# Nanobody design against a DUF3224 protein

The target was a DUF3224 domain-containing protein from Planctomycetota, and the sequence used may be just one domain of it. The site was a largely hydrophobic surface formed by strands and adjoining loops.

Target sequence: MRIQCEGWWQQEFLGKQAMEPLSLDFRDGAISGSGRDVVGPFTMTGMIREGSVAIDKQYVGQHSARYLGQFDGEGSMQGTWHIGTMTGPWMIYLRGKNAAGADVADVRIVGE

Starting nanobody (VHH) sequence: EVQLVESGGGLVQAGGSLRLSCVASGIIDDSILMAWYRQPPGNERDWVATIFLGVPAYADSVKGRFTVSRDNAKNTLYLQMNSLEPEDTATYYCWDDDAKIWGQGTLVTVSS

A model of the two together, with the target as the first chain:
Amino acid sequence: MRIQCEGWWQQEFLGKQAMEPLSLDFRDGAISGSGRDVVGPFTMTGMIREGSVAIDKQYVGQHSARYLGQFDGEGSMQGTWHIGTMTGPWMIYLRGKNAAGADVADVRIVGE
Amino acid sequence: EVQLVESGGGLVQAGGSLRLSCVASGIIDDSILMAWYRQPPGNERDWVATIFLGVPAYADSVKGRFTVSRDNAKNTLYLQMNSLEPEDTATYYCWDDDAKIWGQGTLVTVSS
Repeated sequence: MRIQCEGWWQQEFLGKQAMEPLSLDFRDGAISGSGRDVVGPFTMTGMIREGSVAIDKQYVGQHSARYLGQFDGEGSMQGTWHIGTMTGPWMIYLRGKNAAGADVADVRIVGE
Repeated sequence: EVQLVESGGGLVQAGGSLRLSCVASGIIDDSILMAWYRQPPGNERDWVATIFLGVPAYADSVKGRFTVSRDNAKNTLYLQMNSLEPEDTATYYCWDDDAKIWGQGTLVTVSS
């Protein structure tokens, strides 16, 4: 199930940095997708298992970040990102629209 | 142990420009947050600018006048200071957030 998501990450000095666009595909607990933020284009690969979220975010041709957190079962995931010793919060909302602009009716099946 | 050595400070008239350099003894890259701080005479050390993941951020008082950059091949962080004002008079310090170290500082004096 592919979802156009809204999300951000935060760093003390940089503030909140939107991830826009952000498109994630959810299948059998696996997460895959891509997006862009102020650093540049990236891919995401990861998993949701029993509410726990682990995502490897790879900036194309650059460094990677590890996103660890929880899915609330209601359409949001949140946690902390990690690059070496640096860390900060992130949030991803799954209540976006599909490619045709229609609301996604049931994001709770993402964890299945 | 990583060391930071600032240079480029001096006496300059208001409206002038200076470029500060901070040479790191170890390897720096975009995933290492580096920053400039300044300590005006008799005052606390204040944040000036940060660069992290190639993204700069600035204190409001210096936006549009100062530019932070880095040259990873030279292990060097720069601060280009334009349109200098007497209020910019301070000792300027380089910060490596990964190593948790400061440089020795370089004095900038802006005369009216």

Residues are numbered sequentially along each chain, without an antibody numbering scheme. All structures were modeled, so every effect on binding is a prediction rather than a measurement.

On the target, the strands contributed Trp9, Gln11, Leu14, Tyr59, Gln62, His63, Trp81, Ile83 and Met86 to the site, and the loops contributed Phe13, Val38, Val39 and Thr85. The starting binder approached mainly through CDR2, with further contacts from Leu33 in CDR1, Trp47 in the framework and Asp98 in CDR3. Each round edited the running best and was compared with it.

## The CDR2 patch and the loops beside it

Round 1 changed the binder's phenylalanine 52 to glycine and leucine 53 to isoleucine, and the variant was a far poorer predicted binder. In CDR2, Phe52 had rested against the target's Gln11, Leu14, Trp81 and Met86, and Leu53 against Trp9, Val39, His63 and Ile83. The variant could not be placed reliably. Glycine removes the whole ring and isoleucine branches closer to the backbone, so either could have spoiled the fit.

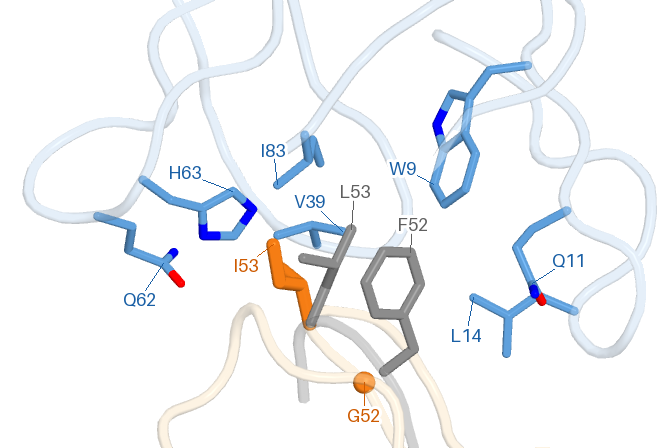
Phenylalanine 52 to glycine and leucine 53 to isoleucine, laid onto the earlier pose near Trp9, Leu14, Val39 and His63, with old side chains gray, new ones orange and target residues blue. In every panel, a dashed line is a polar contact in that particular model; a bond that most other predictions lack is treated as absent in the text.

Round 2 took threonine 50 to histidine, which was predicted to be very harmful. The small CDR2 threonine had touched the target's Phe13, whereas the histidine variant had no dependable pose. There may have been too little room for a ring.

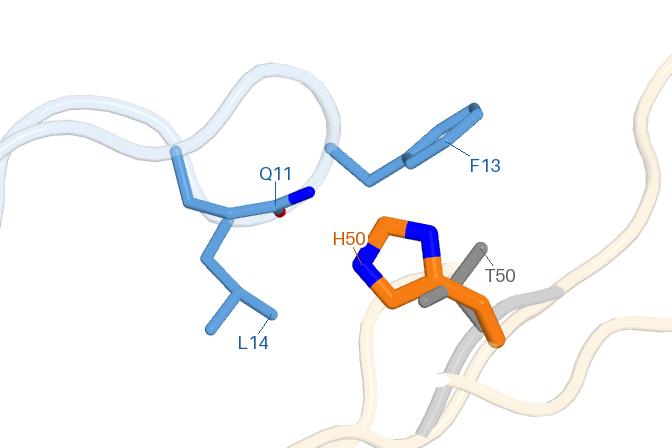
Threonine 50 to histidine, laid onto the earlier pose beside the target's Gln11, Phe13 and Leu14.

In round 3, aspartate 97 to glutamate gave a better predicted binder. The CDR3 aspartate had only grazed the target's Met86, while glutamate lay properly against it. The extra methylene probably supplied reach and nonpolar surface without changing the charge. This variant became the running best.

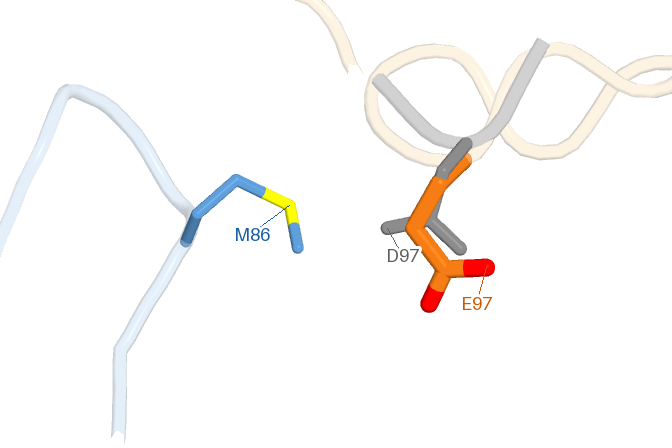
Aspartate 97 to glutamate, next to the target's Met86.

Isoleucine 32 to valine, in round 4, was predicted to be harmless. Neither side chain at this CDR1 position made consistent contact with the target, so losing one carbon apparently mattered little. The running best kept isoleucine.

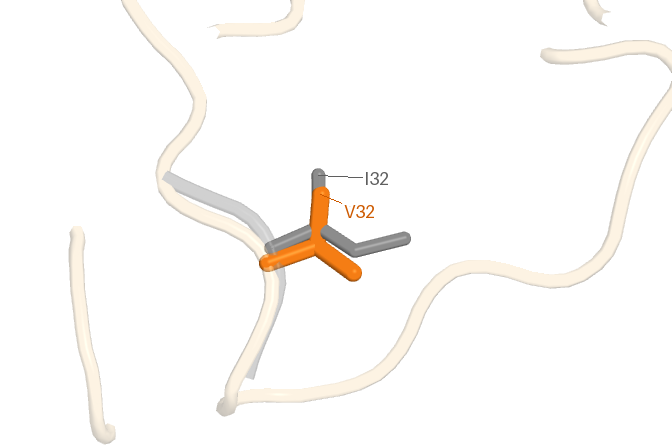
Isoleucine 32 to valine, with no target residue close enough to be drawn.

With leucine 53 to tyrosine in round 5, the design was predicted to bind much more weakly. In the running best, Leu53 lay against the target's Val39 and Ile83, but the tyrosine variant found no convincing placement. A rigid ring tipped with a hydroxyl may have fitted badly between these aliphatic side chains.

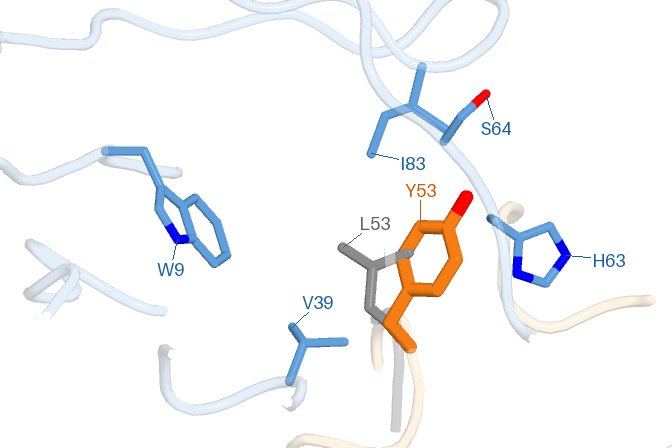
Leucine 53 to tyrosine, laid onto the earlier pose among the target's Trp9, Val39, His63 and Ile83.

Round 6 changed aspartate 98 to serine and left predicted binding about the same. The CDR3 aspartate had leaned on the target's Thr85 and formed a hydrogen bond with it, while serine only brushed it. That bond seemed to contribute little, perhaps because water could satisfy the same groups. The edit was not kept.

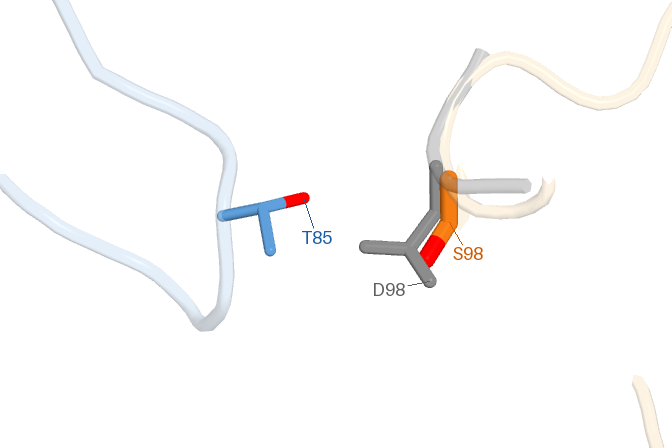
Aspartate 98 to serine, beside the target's Thr85.

## CDR1 and the surface around His63

Round 7 combined isoleucine 28 to threonine with methionine 34 to leucine, and the result was predicted to bind more tightly. Neither CDR1 position had a lasting target contact before or after. Elsewhere, the binder's Ile32 now met the target's His63, Ile83 and Met86. At the same time, Phe52 lost Met86, Leu53 lost Ile83, and the hydrogen bond from Asp98 to Thr85 disappeared. The edits may have reshaped CDR1 so that Ile32 could reach the target, though neither could be credited alone. Both entered the running best.

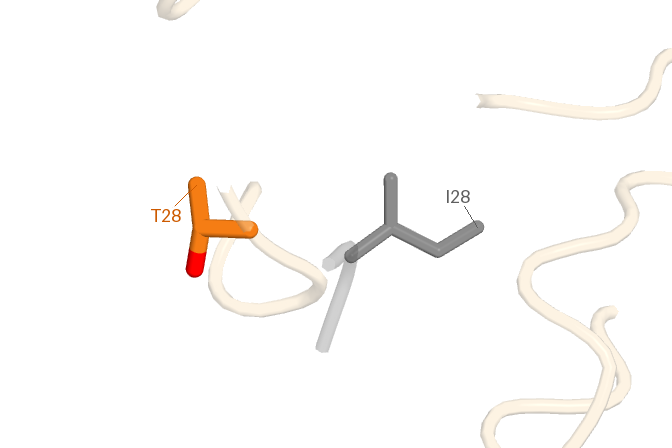
Isoleucine 28 to threonine, with the old binder laid onto the new pose and no target residue close enough to be drawn.

Phenylalanine 52 to lysine, the edit in round 8, made a much poorer predicted binder. The ring had been surrounded by the target's Trp9, Gln11, Leu14 and Trp81. Lysine held no consistent contact, and the binder adopted a different pose. A flexible, charged chain was probably a poor substitute for a broad nonpolar face among these residues.

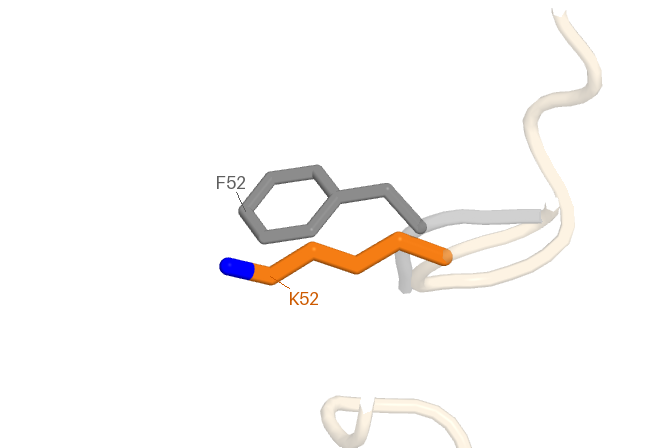
Phenylalanine 52 to lysine, with the old binder laid onto the new pose and no target residue close enough to be drawn.

In round 9, isoleucine 32 to asparagine and threonine 50 to tyrosine were together predicted to be very harmful. Ile32 had covered the target's His63, Ile83 and Met86, and Thr50 had touched Phe13. The variant had no trustworthy pose. An amide on a mostly nonpolar patch and a large ring beside Phe13 were both plausible causes.

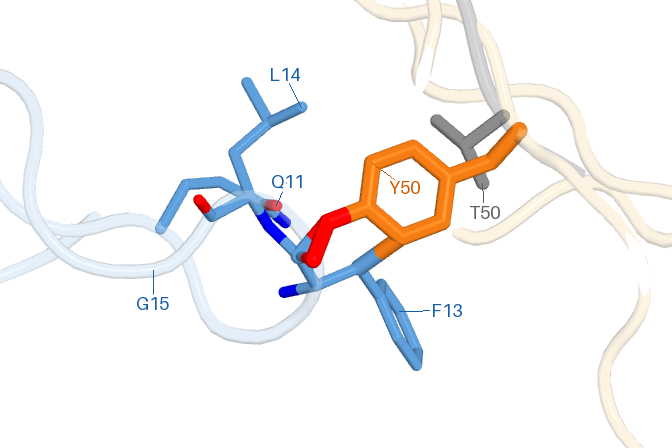
Threonine 50 to tyrosine, near the target's Gln11, Phe13, Leu14 and Gly15.

Round 10 paired serine 31 to proline with isoleucine 32 to valine, producing a better predicted binder. Serine had stayed clear of the target, whereas proline lightly touched its His63. Valine preserved the contacts with His63, Ile83 and Met86, and the binder's Leu53 regained Ile83. Proline may have steadied CDR1, and the smaller valine may have made room for Leu53. Valine alone had been neutral in round 4, but position 32 was then off the interface, so the credit remained unresolved. Both edits were carried into the running best.

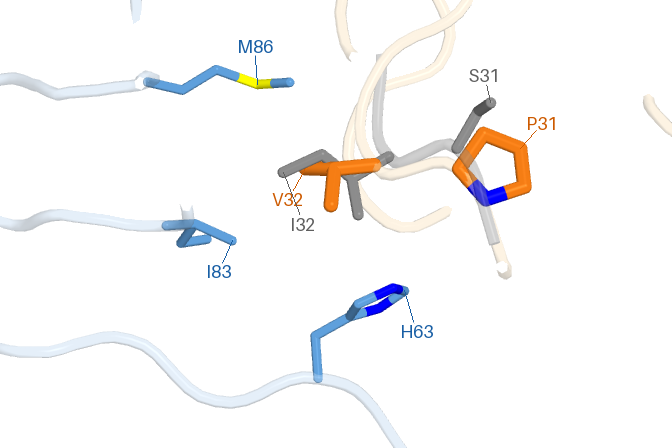
Serine 31 to proline and isoleucine 32 to valine, with the target's His63, Ile83 and Met86.

Aspartate 30 to asparagine and lysine 100 to glutamine, in round 11, were predicted to be harmless as a pair. In CDR1, asparagine touched the target's His63 and kept the backbone hydrogen bond to it, as aspartate had. In CDR3, glutamine gave up the lysine's faint contact with Thr85. Neither charge appeared essential, and the running best stayed unchanged.

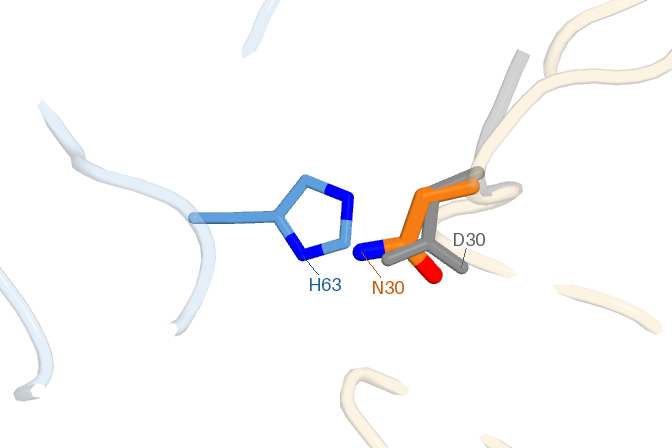
Aspartate 30 to asparagine, beside the target's His63.

## CDR2 and the surfaces around Val39 and Phe13

Round 12 replaced leucine 53 with tryptophan, and the variant was predicted to bind far more weakly. Tryptophan retained the leucine's contacts with the target's Val39, Tyr59, His63 and Ile83 and also reached Ser64, but the binder's Leu33 lost Phe13. The bulky indole may have shifted the binder enough to loosen the fit elsewhere. As with tyrosine, a larger side chain here seemed poorly accommodated.

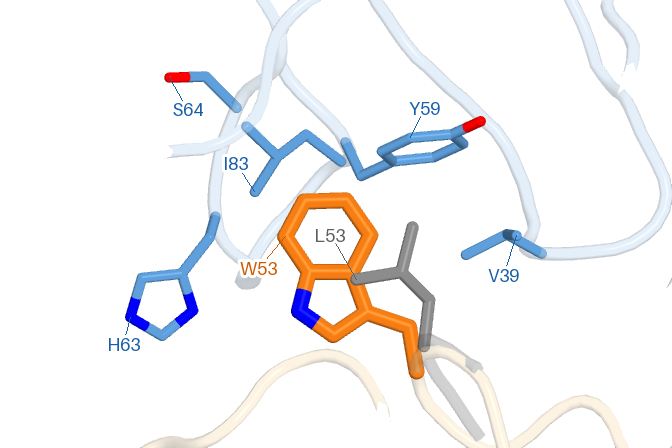
Leucine 53 to tryptophan, among the target's Val39, Tyr59, His63, Ser64 and Ile83.

A far poorer predicted binder came from phenylalanine 52 to leucine in round 13. Leucine still reached the target's Gln11 and Leu14 but no longer met Trp9 or Trp81. The binder's Leu33 also lost Phe13, and Leu53 lost Ile83. Together with the lysine result, this suggested that the position needed the size and flat shape of a ring as well as nonpolar character.

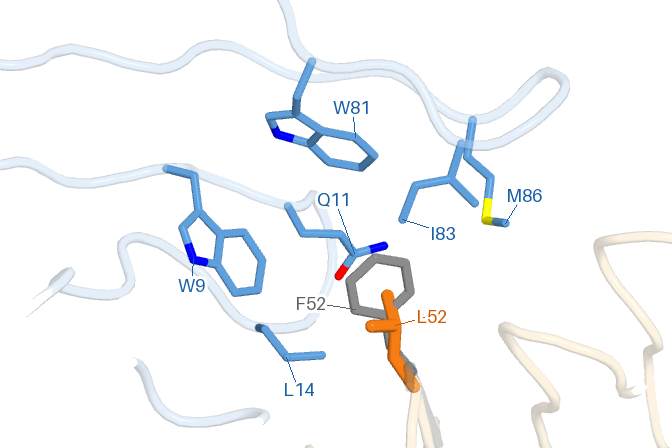
Phenylalanine 52 to leucine, with the target's Trp9, Gln11, Leu14 and Trp81.

Round 14 introduced threonine 50 to tyrosine and valine 55 to aspartate, a combination predicted to be very harmful. Thr50 had touched the target's Phe13, and Val55, also in CDR2, had nestled against Leu14, Val38 and Val39. No reliable complex emerged. Burying a carboxylate among aliphatic residues would be costly, but the tyrosine could equally have been responsible.

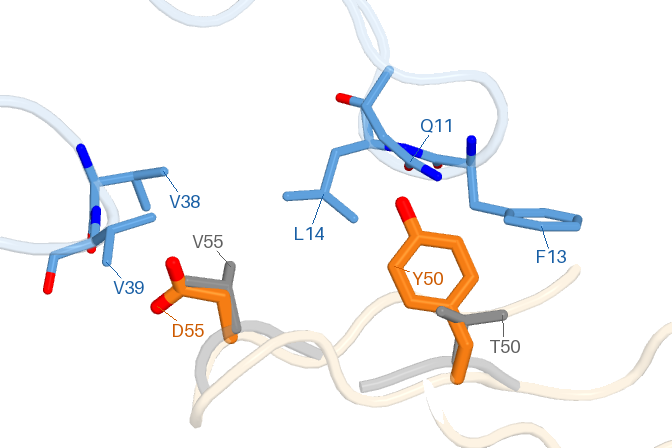
Threonine 50 to tyrosine and valine 55 to aspartate, laid onto the earlier pose near the target's Phe13, Leu14, Val38 and Val39.

After aspartate 30 to glutamate and leucine 33 to isoleucine in round 15, the design was predicted to bind much more weakly. Glutamate kept both the contact and the backbone hydrogen bond with the target's His63. Leu33 had spanned Phe13 and Met86, whereas isoleucine reached only Met86, and the binder's Leu53 lost Ile83. These changes pointed toward the altered branching at position 33, although that edit was not tested alone.

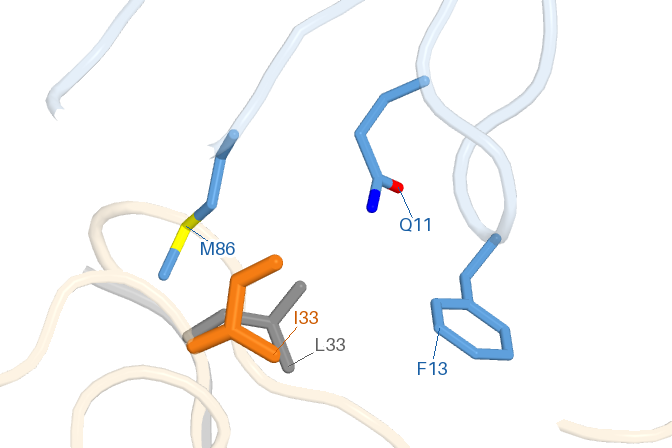
Leucine 33 to isoleucine, near the target's Gln11, Phe13 and Met86.

Round 16 changed aspartate 30 to asparagine and threonine 50 to asparagine, giving a poorer predicted binder. Asn30 kept the existing contacts with the target's His63 and added another hydrogen bond to it. Asn50 still touched Phe13, but the binder's Leu33 no longer did. Since Asn30 had been tolerated in round 11, position 50 was the likelier cause, perhaps because an amide suited the phenyl ring less well than threonine with its methyl group.

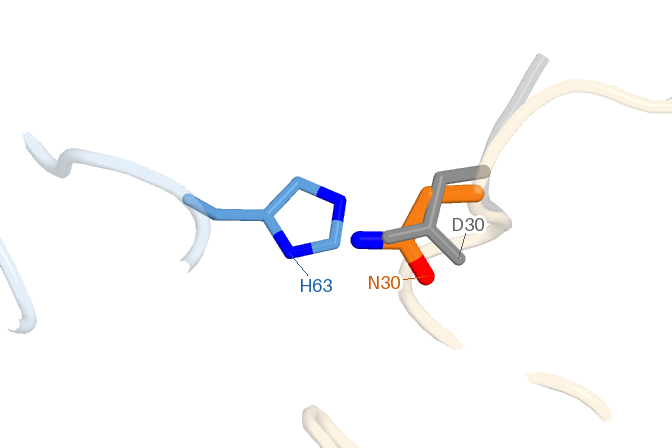
Aspartate 30 to asparagine, next to the target's His63.

In round 17, leucine 53 to phenylalanine with alanine 57 to leucine was predicted to be very harmful. Leu53 had sat among the target's Val39, Tyr59, His63 and Ile83, and Ala57 of CDR2 had fitted against Phe13 and Leu14. The variant's position on the target was uncertain. Both edits added bulk at existing contacts, so crowding at either was possible.

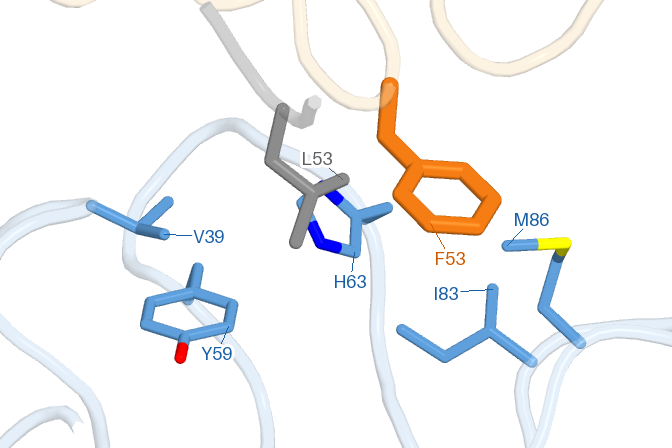
Leucine 53 to phenylalanine, laid onto the earlier pose near the target's Val39, Tyr59, His63, Ile83 and Met86.

## The whole interface

The best design overall came from round 10. It carried isoleucine 28 to threonine, serine 31 to proline, isoleucine 32 to valine, methionine 34 to leucine and aspartate 97 to glutamate. It was a far better predicted binder than the starting design, and its interface was modeled with confidence.

Final sequence: EVQLVESGGGLVQAGGSLRLSCVASGITDDPVLLAWYRQPPGNERDWVATIFLGVPAYADSVKGRFTVSRDNAKNTLYLQMNSLEPEDTATYYCWDEDAKIWGQGTLVTVSS

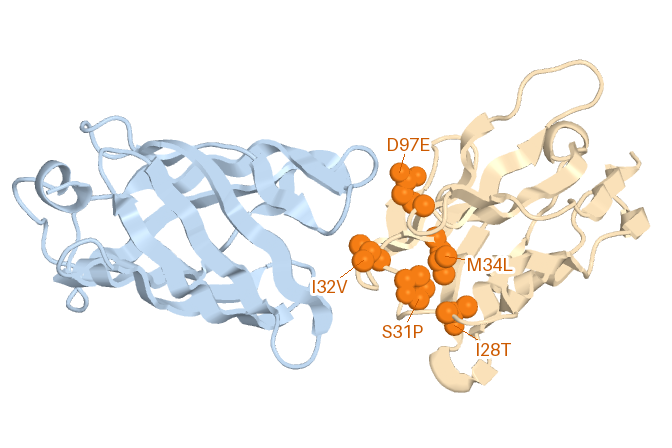
The final complex, with the target pale blue, the binder pale orange and side chains that differ from the start as orange spheres.

## What the target wants from a binder

The predictions favored a closely fitted, mostly nonpolar interface centered on CDR2. Binder position 52 was best served by phenylalanine against the target's Trp9, Gln11, Leu14 and Trp81, and position 53 by leucine against Val39, Tyr59, His63 and Ile83. Compact Thr50 and Ala57 joined framework Trp47 around the target's Phe13, while Val55 covered Leu14, Val38 and Val39.

In CDR1, the favored arrangement had a small aliphatic residue at 32 facing the target's His63, Ile83 and Met86, and leucine at 33 bridging Phe13 and Met86. It came with Thr28, Pro31 and Leu34, which may have shaped the loop. Position 30 bonded to His63 through its backbone and appeared not to need a charge. In CDR3, glutamate at 97 reached Met86 better than aspartate, while the hydrogen bond to Thr85 was dispensable.

The predictions argued against rings at binder positions 50 and 53, and against replacing the ring at 52 with a smaller or charged side chain. With less certainty, because these edits came in pairs, they also disfavored polar residues at 32 and 55, isoleucine at 33, asparagine at 50 and extra bulk at 57.